The surface this nanobody covers on Gar1, an H/ACA RNA-protein complex protein from Thermoprotei, is a patch of beta strands and adjoining loops. It offers a polar turn, several hydrophobic side chains and exposed stretches of backbone.

Target sequence: MRPIGKVRLFTRNKNLLVEAGEVPEIGEKVYDEKMAVVGYVYDVIGPVSAPFVLVKVDESRWKPEAFIGKILYWKGSPRRNGKKKRGVKTHVGR

Starting nanobody: DVQLVESGGGLVQPGGSLRLSCAASESILRSNSMAWYRQGPGEQRELVAVILSGGDLAYADSVKGRFTISRDNAKNMVYLLMSNLRPEDTAVYYCNRGIPGPWGQGTQVTVSS

Here is the predicted structure of the unmutated complex.
Amino acid sequence: MRPIGKVRLFTRNKNLLVEAGEVPEIGEKVYDEKMAVVGYVYDVIGPVSAPFVLVKVDESRWKPEAFIGKILYWKGSPRRNGKKKRGVKTHVGR
Amino acid sequence: DVQLVESGGGLVQPGGSLRLSCAASESILRSNSMAWYRQGPGEQRELVAVILSGGDLAYADSVKGRFTISRDNAKNMVYLLMSNLRPEDTAVYYCNRGIPGPWGQGTQVTVSS
């Protein structure tokens, strides 16, 4: 699990704005500190030096305002160059 | 090339109002999220307001209730209406779209009595 960053804001439609140190690809699942699925990366805005990741939250399970100030996480992407990944079945051609 | 040009800054007294404009050179606003940032003296650039491609909005707590972001897709314009300005709003204001890219020159807002 890799940290994305701290949730700074949420939008009128309850998407989270995460002040990111790392930027997942759009569509990646997003997790809380207990490894529960919160939602997914919906969009990315801002400059490369200070990006915000927009997270679409599953509102049937979560109140987005509860995440303000919390750190959200993602699994990270497997390495593509070389075969440096560890674990099972992520051995796909490059 | 798509370019973003900020304008509308100036010197204003506390409690005053300004409207900032962000002009795009092409019709990109319908499919892009747009945001306003600001950088005060000796500070890092911070997010002020965002309007998502679908029209959803967010504001920093420090400006909520005082600033309004809006978009006119027909004119390729994004606006930031600033009301009840305070000295701590003094900064260079920048607009940016939702992908990494170079910053423009920005527009200076100075709130001073």

Numbering runs sequentially along each chain, with no antibody scheme. All structures and binding outcomes here are computed estimates, and none has been measured.

At the start, the binder's CDR2 lies against the target's T11 to N15 turn and reaches its L17, Y42, I45 and L54. CDR1 meets target D43, while framework and CDR3 residues cover target G46 to V48 and F52. Mutations are always in the binder. Each mutant is made from and compared with the template, the best design so far.

Q: What happens with D to S at position 56 and A to W at position 58, both in CDR2?

A: Predicted binding is much weaker, and no reliable pose emerges. In the template, D56 hydrogen-bonds to the target's T11 and N15 and the backbone of R12 and N13, while A58 rests against T11. Serine may be too short for that network, or tryptophan too large for its space.

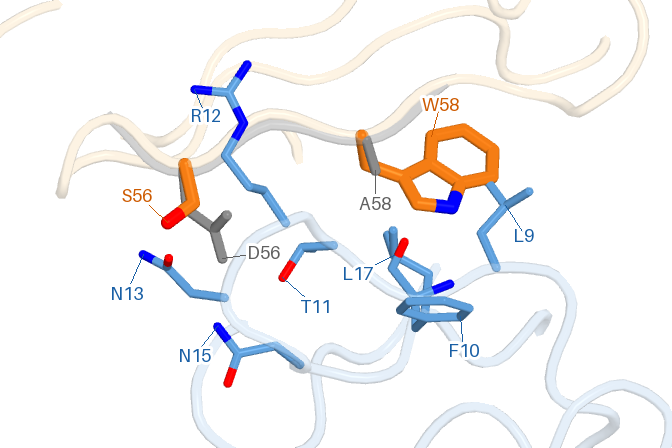
D to S at 56 and A to W at 58 near target T11 to N15, laid onto the template's pose, with old side chains gray, new ones orange and target residues blue. Throughout, dashed lines are the polar contacts of just the one model drawn; only those that persist from model to model count as bonds in the text.

Q: What about S to P at position 33, in CDR1?

A: Predicted binding hardly changes. The serine's hydrogen bond to target D43 gives way to a proline contact with target I45, and framework Y37 loses its bond to the target's G46 backbone. The new hydrophobic contact may offset those losses.

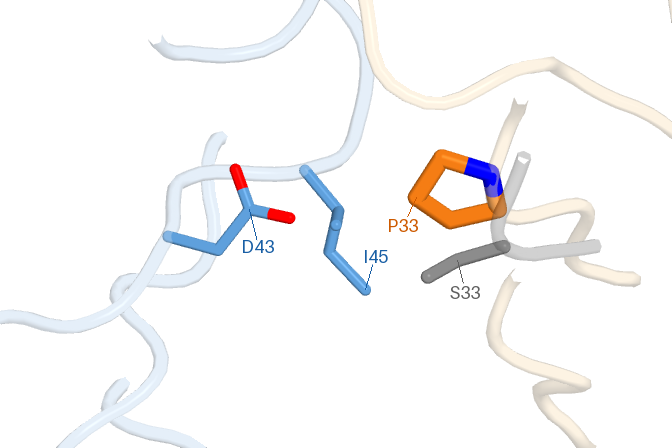
S to P at 33, with target D43 and I45.

Q: How does D to A at position 56 fare with I to G at position 99, in CDR3?

A: The mutant is predicted to bind much more weakly and cannot be placed with confidence. Alanine has no side-chain oxygens to bond with the target's turn. I99 only grazes target V44 and G46, so losing D56 is the likelier cause, though glycine could also loosen CDR3.

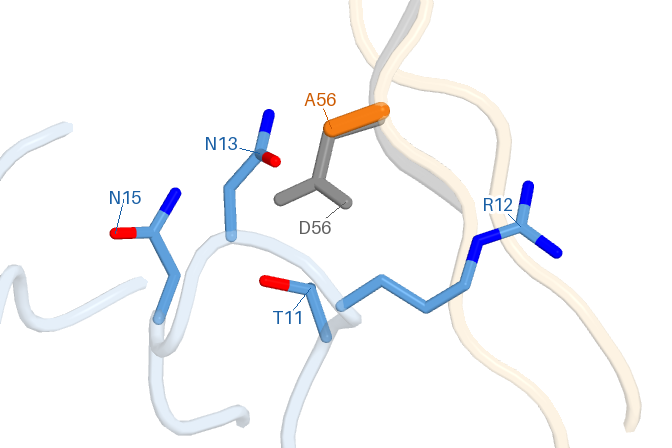
D to A at 56, with target T11, R12, N13 and N15.

Q: What does N to D at position 32, in CDR1, do?

A: It leaves predicted binding about the same. Neither residue keeps a steady contact with the target, so the added negative charge apparently has little to act on.

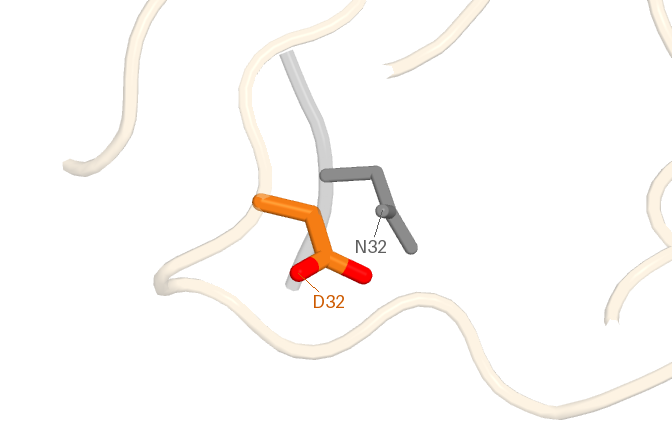
N to D at 32, with no target residue close enough to draw.

Q: Suppose we make A to L at position 58 and P to T at position 100, in CDR3?

A: Predicted binding falls sharply, with no dependable pose. The template sets A58 against target T11 and P100 against target V48. Leucine could crowd the former site, and threonine removes proline's backbone constraint at the latter. This mutant cannot separate the two effects.

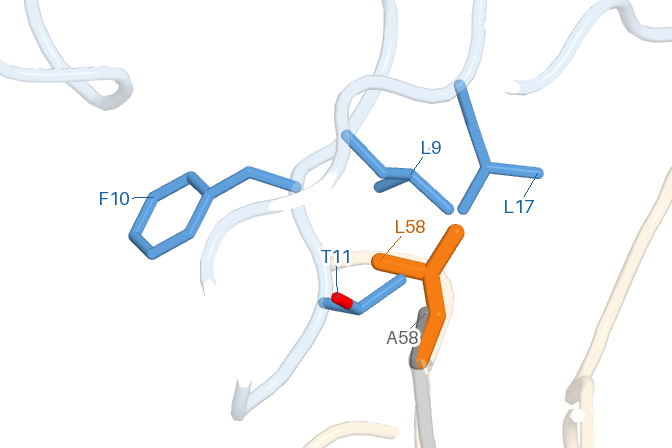
A to L at 58 near target T11 and L17, laid onto the template's pose.

Q: What follows from V to M at position 50, in CDR2, with I to L at position 99?

A: Much weaker binding is predicted, and the arrangement of the complex is uncertain. V50 sits against the target's hydrophobic L17 and I45, where the longer methionine may not fit. The change at 99 looks milder, but is not tested alone.

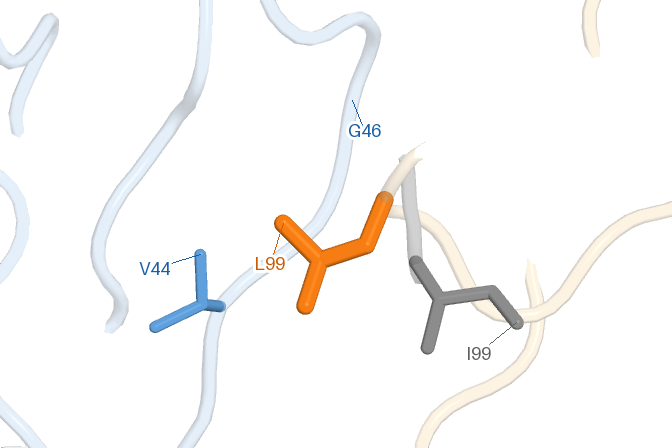
I to L at 99, with target V44 and G46.

Q: And D to W at position 56 with I to A at position 99?

A: Predicted binding is far weaker, without a trustworthy pose. Tryptophan puts a large ring where a compact carboxylate accepts hydrogen bonds, and alanine shortens a side chain that only brushes the target. Serine, alanine and tryptophan at 56 all accompany large losses, which suggests that aspartate matters, although each comes with a second mutation.

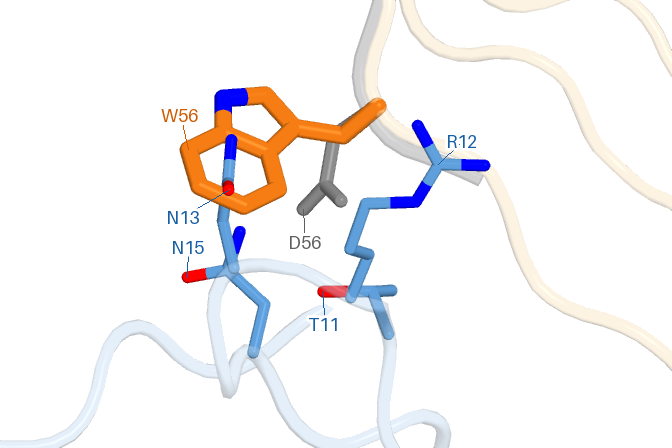
D to W at 56 near target T11 to N15, laid onto the template's pose.

Q: What is the effect of P to N at position 100?

A: Predicted binding holds roughly level. Asparagine gives up the proline's contact with target V48, while the binder's I99 settles against target V44. Proline thus seems dispensable, which points toward leucine at 58 as the problem in the earlier pair.

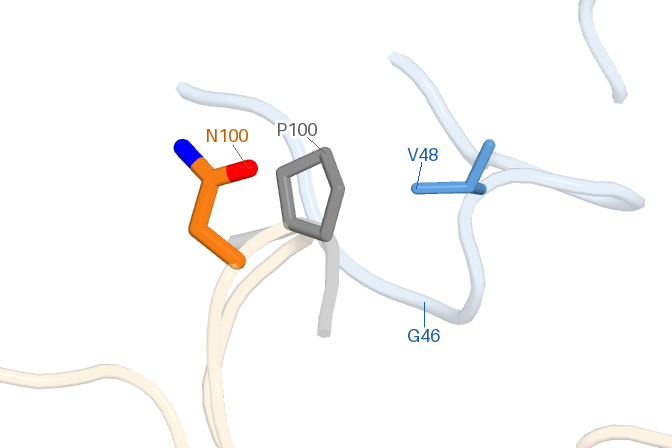
P to N at 100, with target G46 and V48.

Q: How about A to G at position 58?

A: There is little difference in predicted binding. Without the methyl group, the contact with target T11 becomes faint, which this template appears to tolerate.

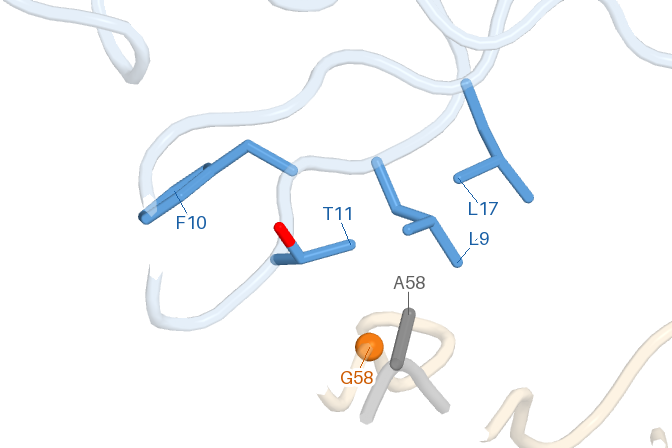
A to G at 58, with target L9, F10, T11 and L17.

Q: What comes of L to I at position 57, in CDR2, with P to G at position 100?

A: Predicted binding is essentially unchanged. Isoleucine loses the leucine's side-chain contact with target R12 but keeps the hydrogen bond between their backbones. Glycine only skims target G46 and V48. Neither lost contact seems essential.

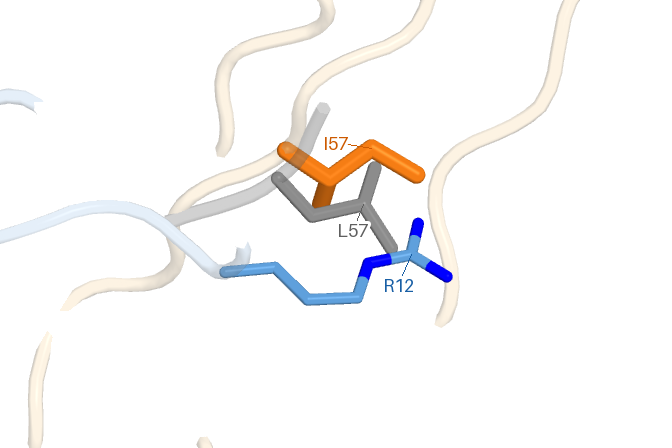
L to I at 57, with target R12.

Q: What if we combine S to H at position 33 with G to D at position 98, in CDR3?

A: The pair leaves predicted binding much as it was. Histidine preserves the hydrogen bond to target D43 and also reaches target I45. Aspartate leans on I45 too, where glycine only brushed V44 to G46. A charged group is a poor partner for isoleucine, which may be why the added contact brings no gain.

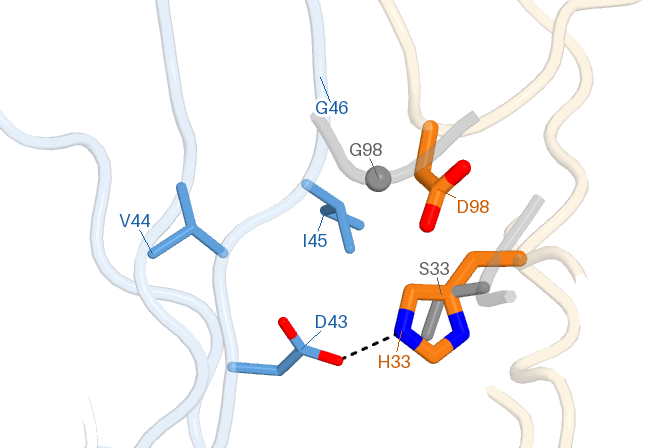
S to H at 33 and G to D at 98, with target D43 to G46.

Q: Where does N to D at position 32 with I to W at position 99 lead?

A: Predicted binding is stronger, and this mutant becomes the template, carrying both mutations forward. Where isoleucine scarcely met the target, tryptophan lies against its V23, V44, I45, P47, V48 and P51 and forms a backbone-to-backbone hydrogen bond with V44. A broad aromatic ring suits this patch of aliphatic side chains and prolines. D32 still has no steady contact and was neutral alone, so W99 probably supplies the gain.

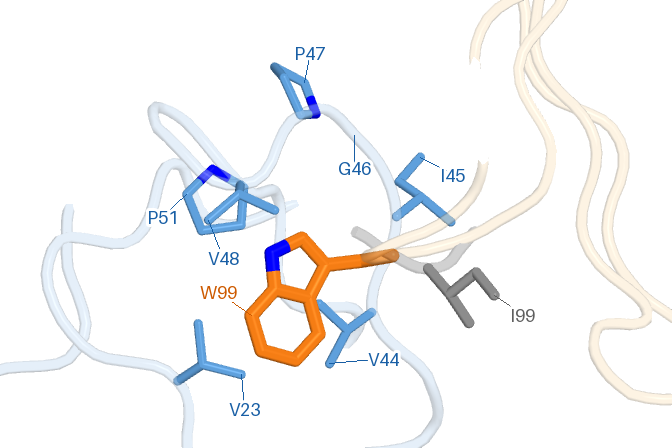
I to W at 99, with target V23, V44 to V48 and P51.

Q: What happens with S to L at position 33?

A: Predicted binding weakens. Leucine trades the hydrogen bond to target D43 for contact with I45, and the pose shifts. The binder's L47 and A58 gain contact with target L9, but V50 leaves target I45 and W99 leaves target V23 and V44. Proline gave up the same bond at no evident cost in the starting design, so the displacement may matter more than the bond.

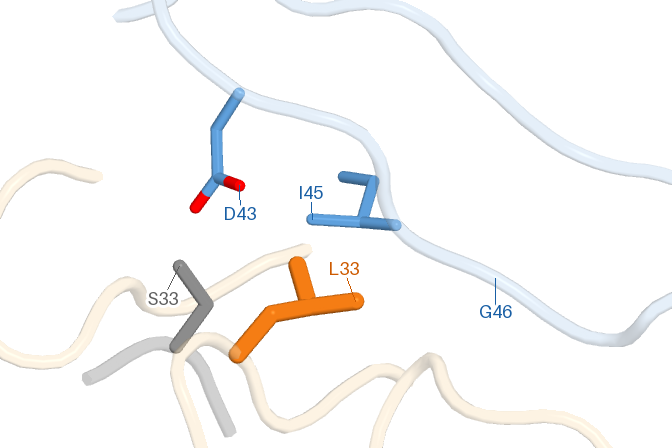
S to L at 33, with target D43, I45 and G46.

Q: How does V to W at position 50 fare?

A: The prediction is for much weaker binding, with no convincing pose. In this template V50 fits against target I45. Tryptophan is hydrophobic too, but far larger. Taken with the methionine mutant, this single mutation suggests there is little spare room here.

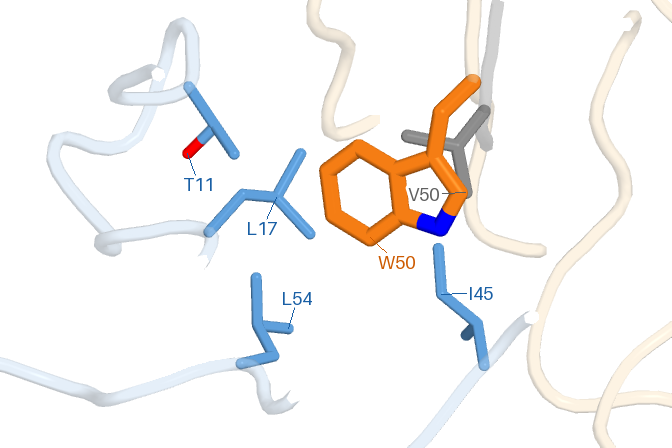
V to W at 50, with target T11, L17, I45 and L54.

Q: What does L to T at position 57 do?

A: Predicted binding is much stronger, and T57 joins D32 and W99 in the new template. Locally, threonine simply keeps the backbone bond to target R12. The gains appear in CDR3, where N96 and G98 now hydrogen-bond to the target's G46 backbone and W99 to its P47 backbone. A small, polar residue that favors strands may let the whole binder seat better, but the local contacts do not explain the distant change.

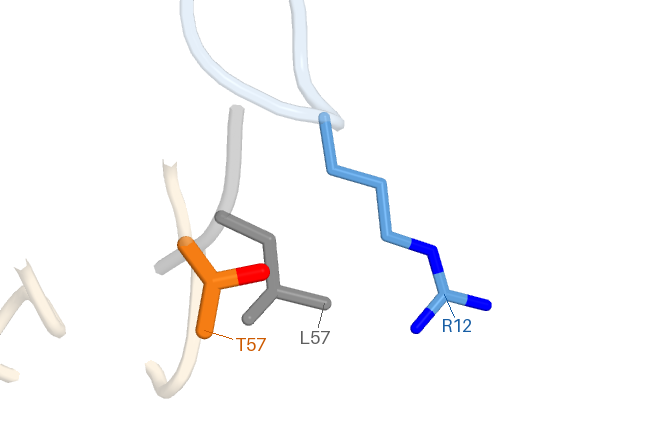
L to T at 57, with target R12.

Q: What does S to L at position 33 do in this template?

A: Binding is predicted to be much weaker. S33 holds target D43 through both its side chain and its backbone, whereas leucine contacts target L17 and I45. The binder's V50 moves from I45 to L17, S53 loses a hydrogen bond to target Y42, and N96 loses its bond to target G46. Leucine again seems to disturb the surrounding fit.

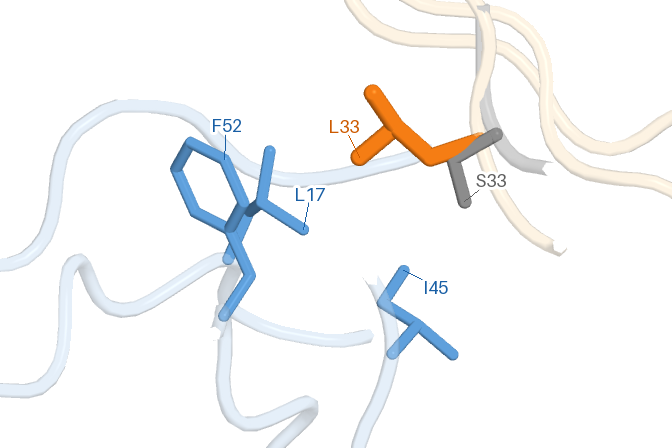
S to L at 33 with target L17, I45 and F52, the template laid onto the mutant's pose.

Q: And A to G at position 58 in this template?

A: Predicted binding drops steeply. Glycine only grazes target L9, F10 and T11. Farther away, Y37 loses contact with target P47, N96 its bond to G46, and W99 its contact with V23. The same mutation was neutral in the starting design, so the methyl group may help support this template's particular fit.

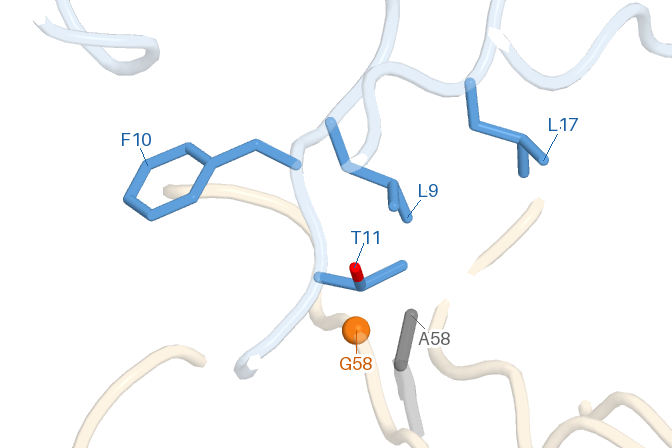
A to G at 58, with target L9, F10, T11 and L17.

Q: What about S to I at position 31, in CDR1, with A to G at position 58?

A: Predicted binding is far weaker than the template's. Position 31 has no steady target contact with either residue. G58 again makes only faint contact around target T11, while Y37 leaves target G46 and P47 and V50 leaves target I45. Glycine alone brought a large loss, so it probably accounts for this one.

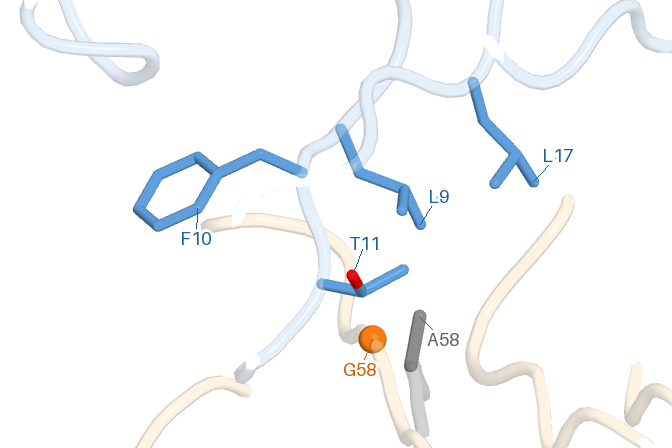
A to G at 58, beside target L9 to T11 and L17.

The best design overall carries N to D at position 32, L to T at position 57 and I to W at position 99. Its predicted binding is much stronger than the starting nanobody's, and its modelled interface is moderately confident.

Final sequence: DVQLVESGGGLVQPGGSLRLSCAASESILRSDSMAWYRQGPGEQRELVAVILSGGDTAYADSVKGRFTISRDNAKNMVYLLMSNLRPEDTAVYYCNRGWPGPWGQGTQVTVSS

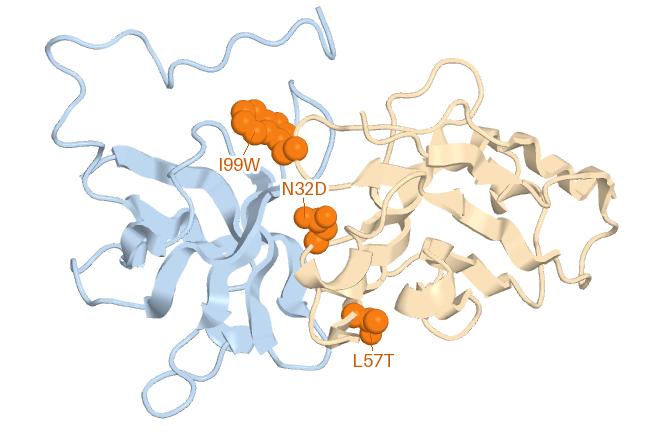
The final complex, with the target pale blue, the binder pale orange and the side chains that differ from the start as orange spheres.

For this surface of Gar1, the predictions favor a large aromatic side chain at binder position 99, spread over the target's hydrophobic patch around V44, V48 and P51, with nearby N96 and G98 bonding to the G46 backbone. At the target's T11 to N15 turn, they favor aspartate at 56 to accept hydrogen bonds, threonine at 57 beside the R12 backbone, and alanine at 58.

Between these sites, compact residues fare best: valine at 50 against target I45, and serine at 33 bonding to target D43. The binder's L52 and S53 meet target Y42, and framework Y37, L47 and W103 cover target G46, P47 and F52. Positions 32 and 100 appear more forgiving, at least in the starting design.

The predictions argue against bulk at 50, leucine at 33 and, once W99 and T57 are present, glycine at 58. Replacing D56 or enlarging A58 also looks unfavorable, though that evidence comes only from paired mutations.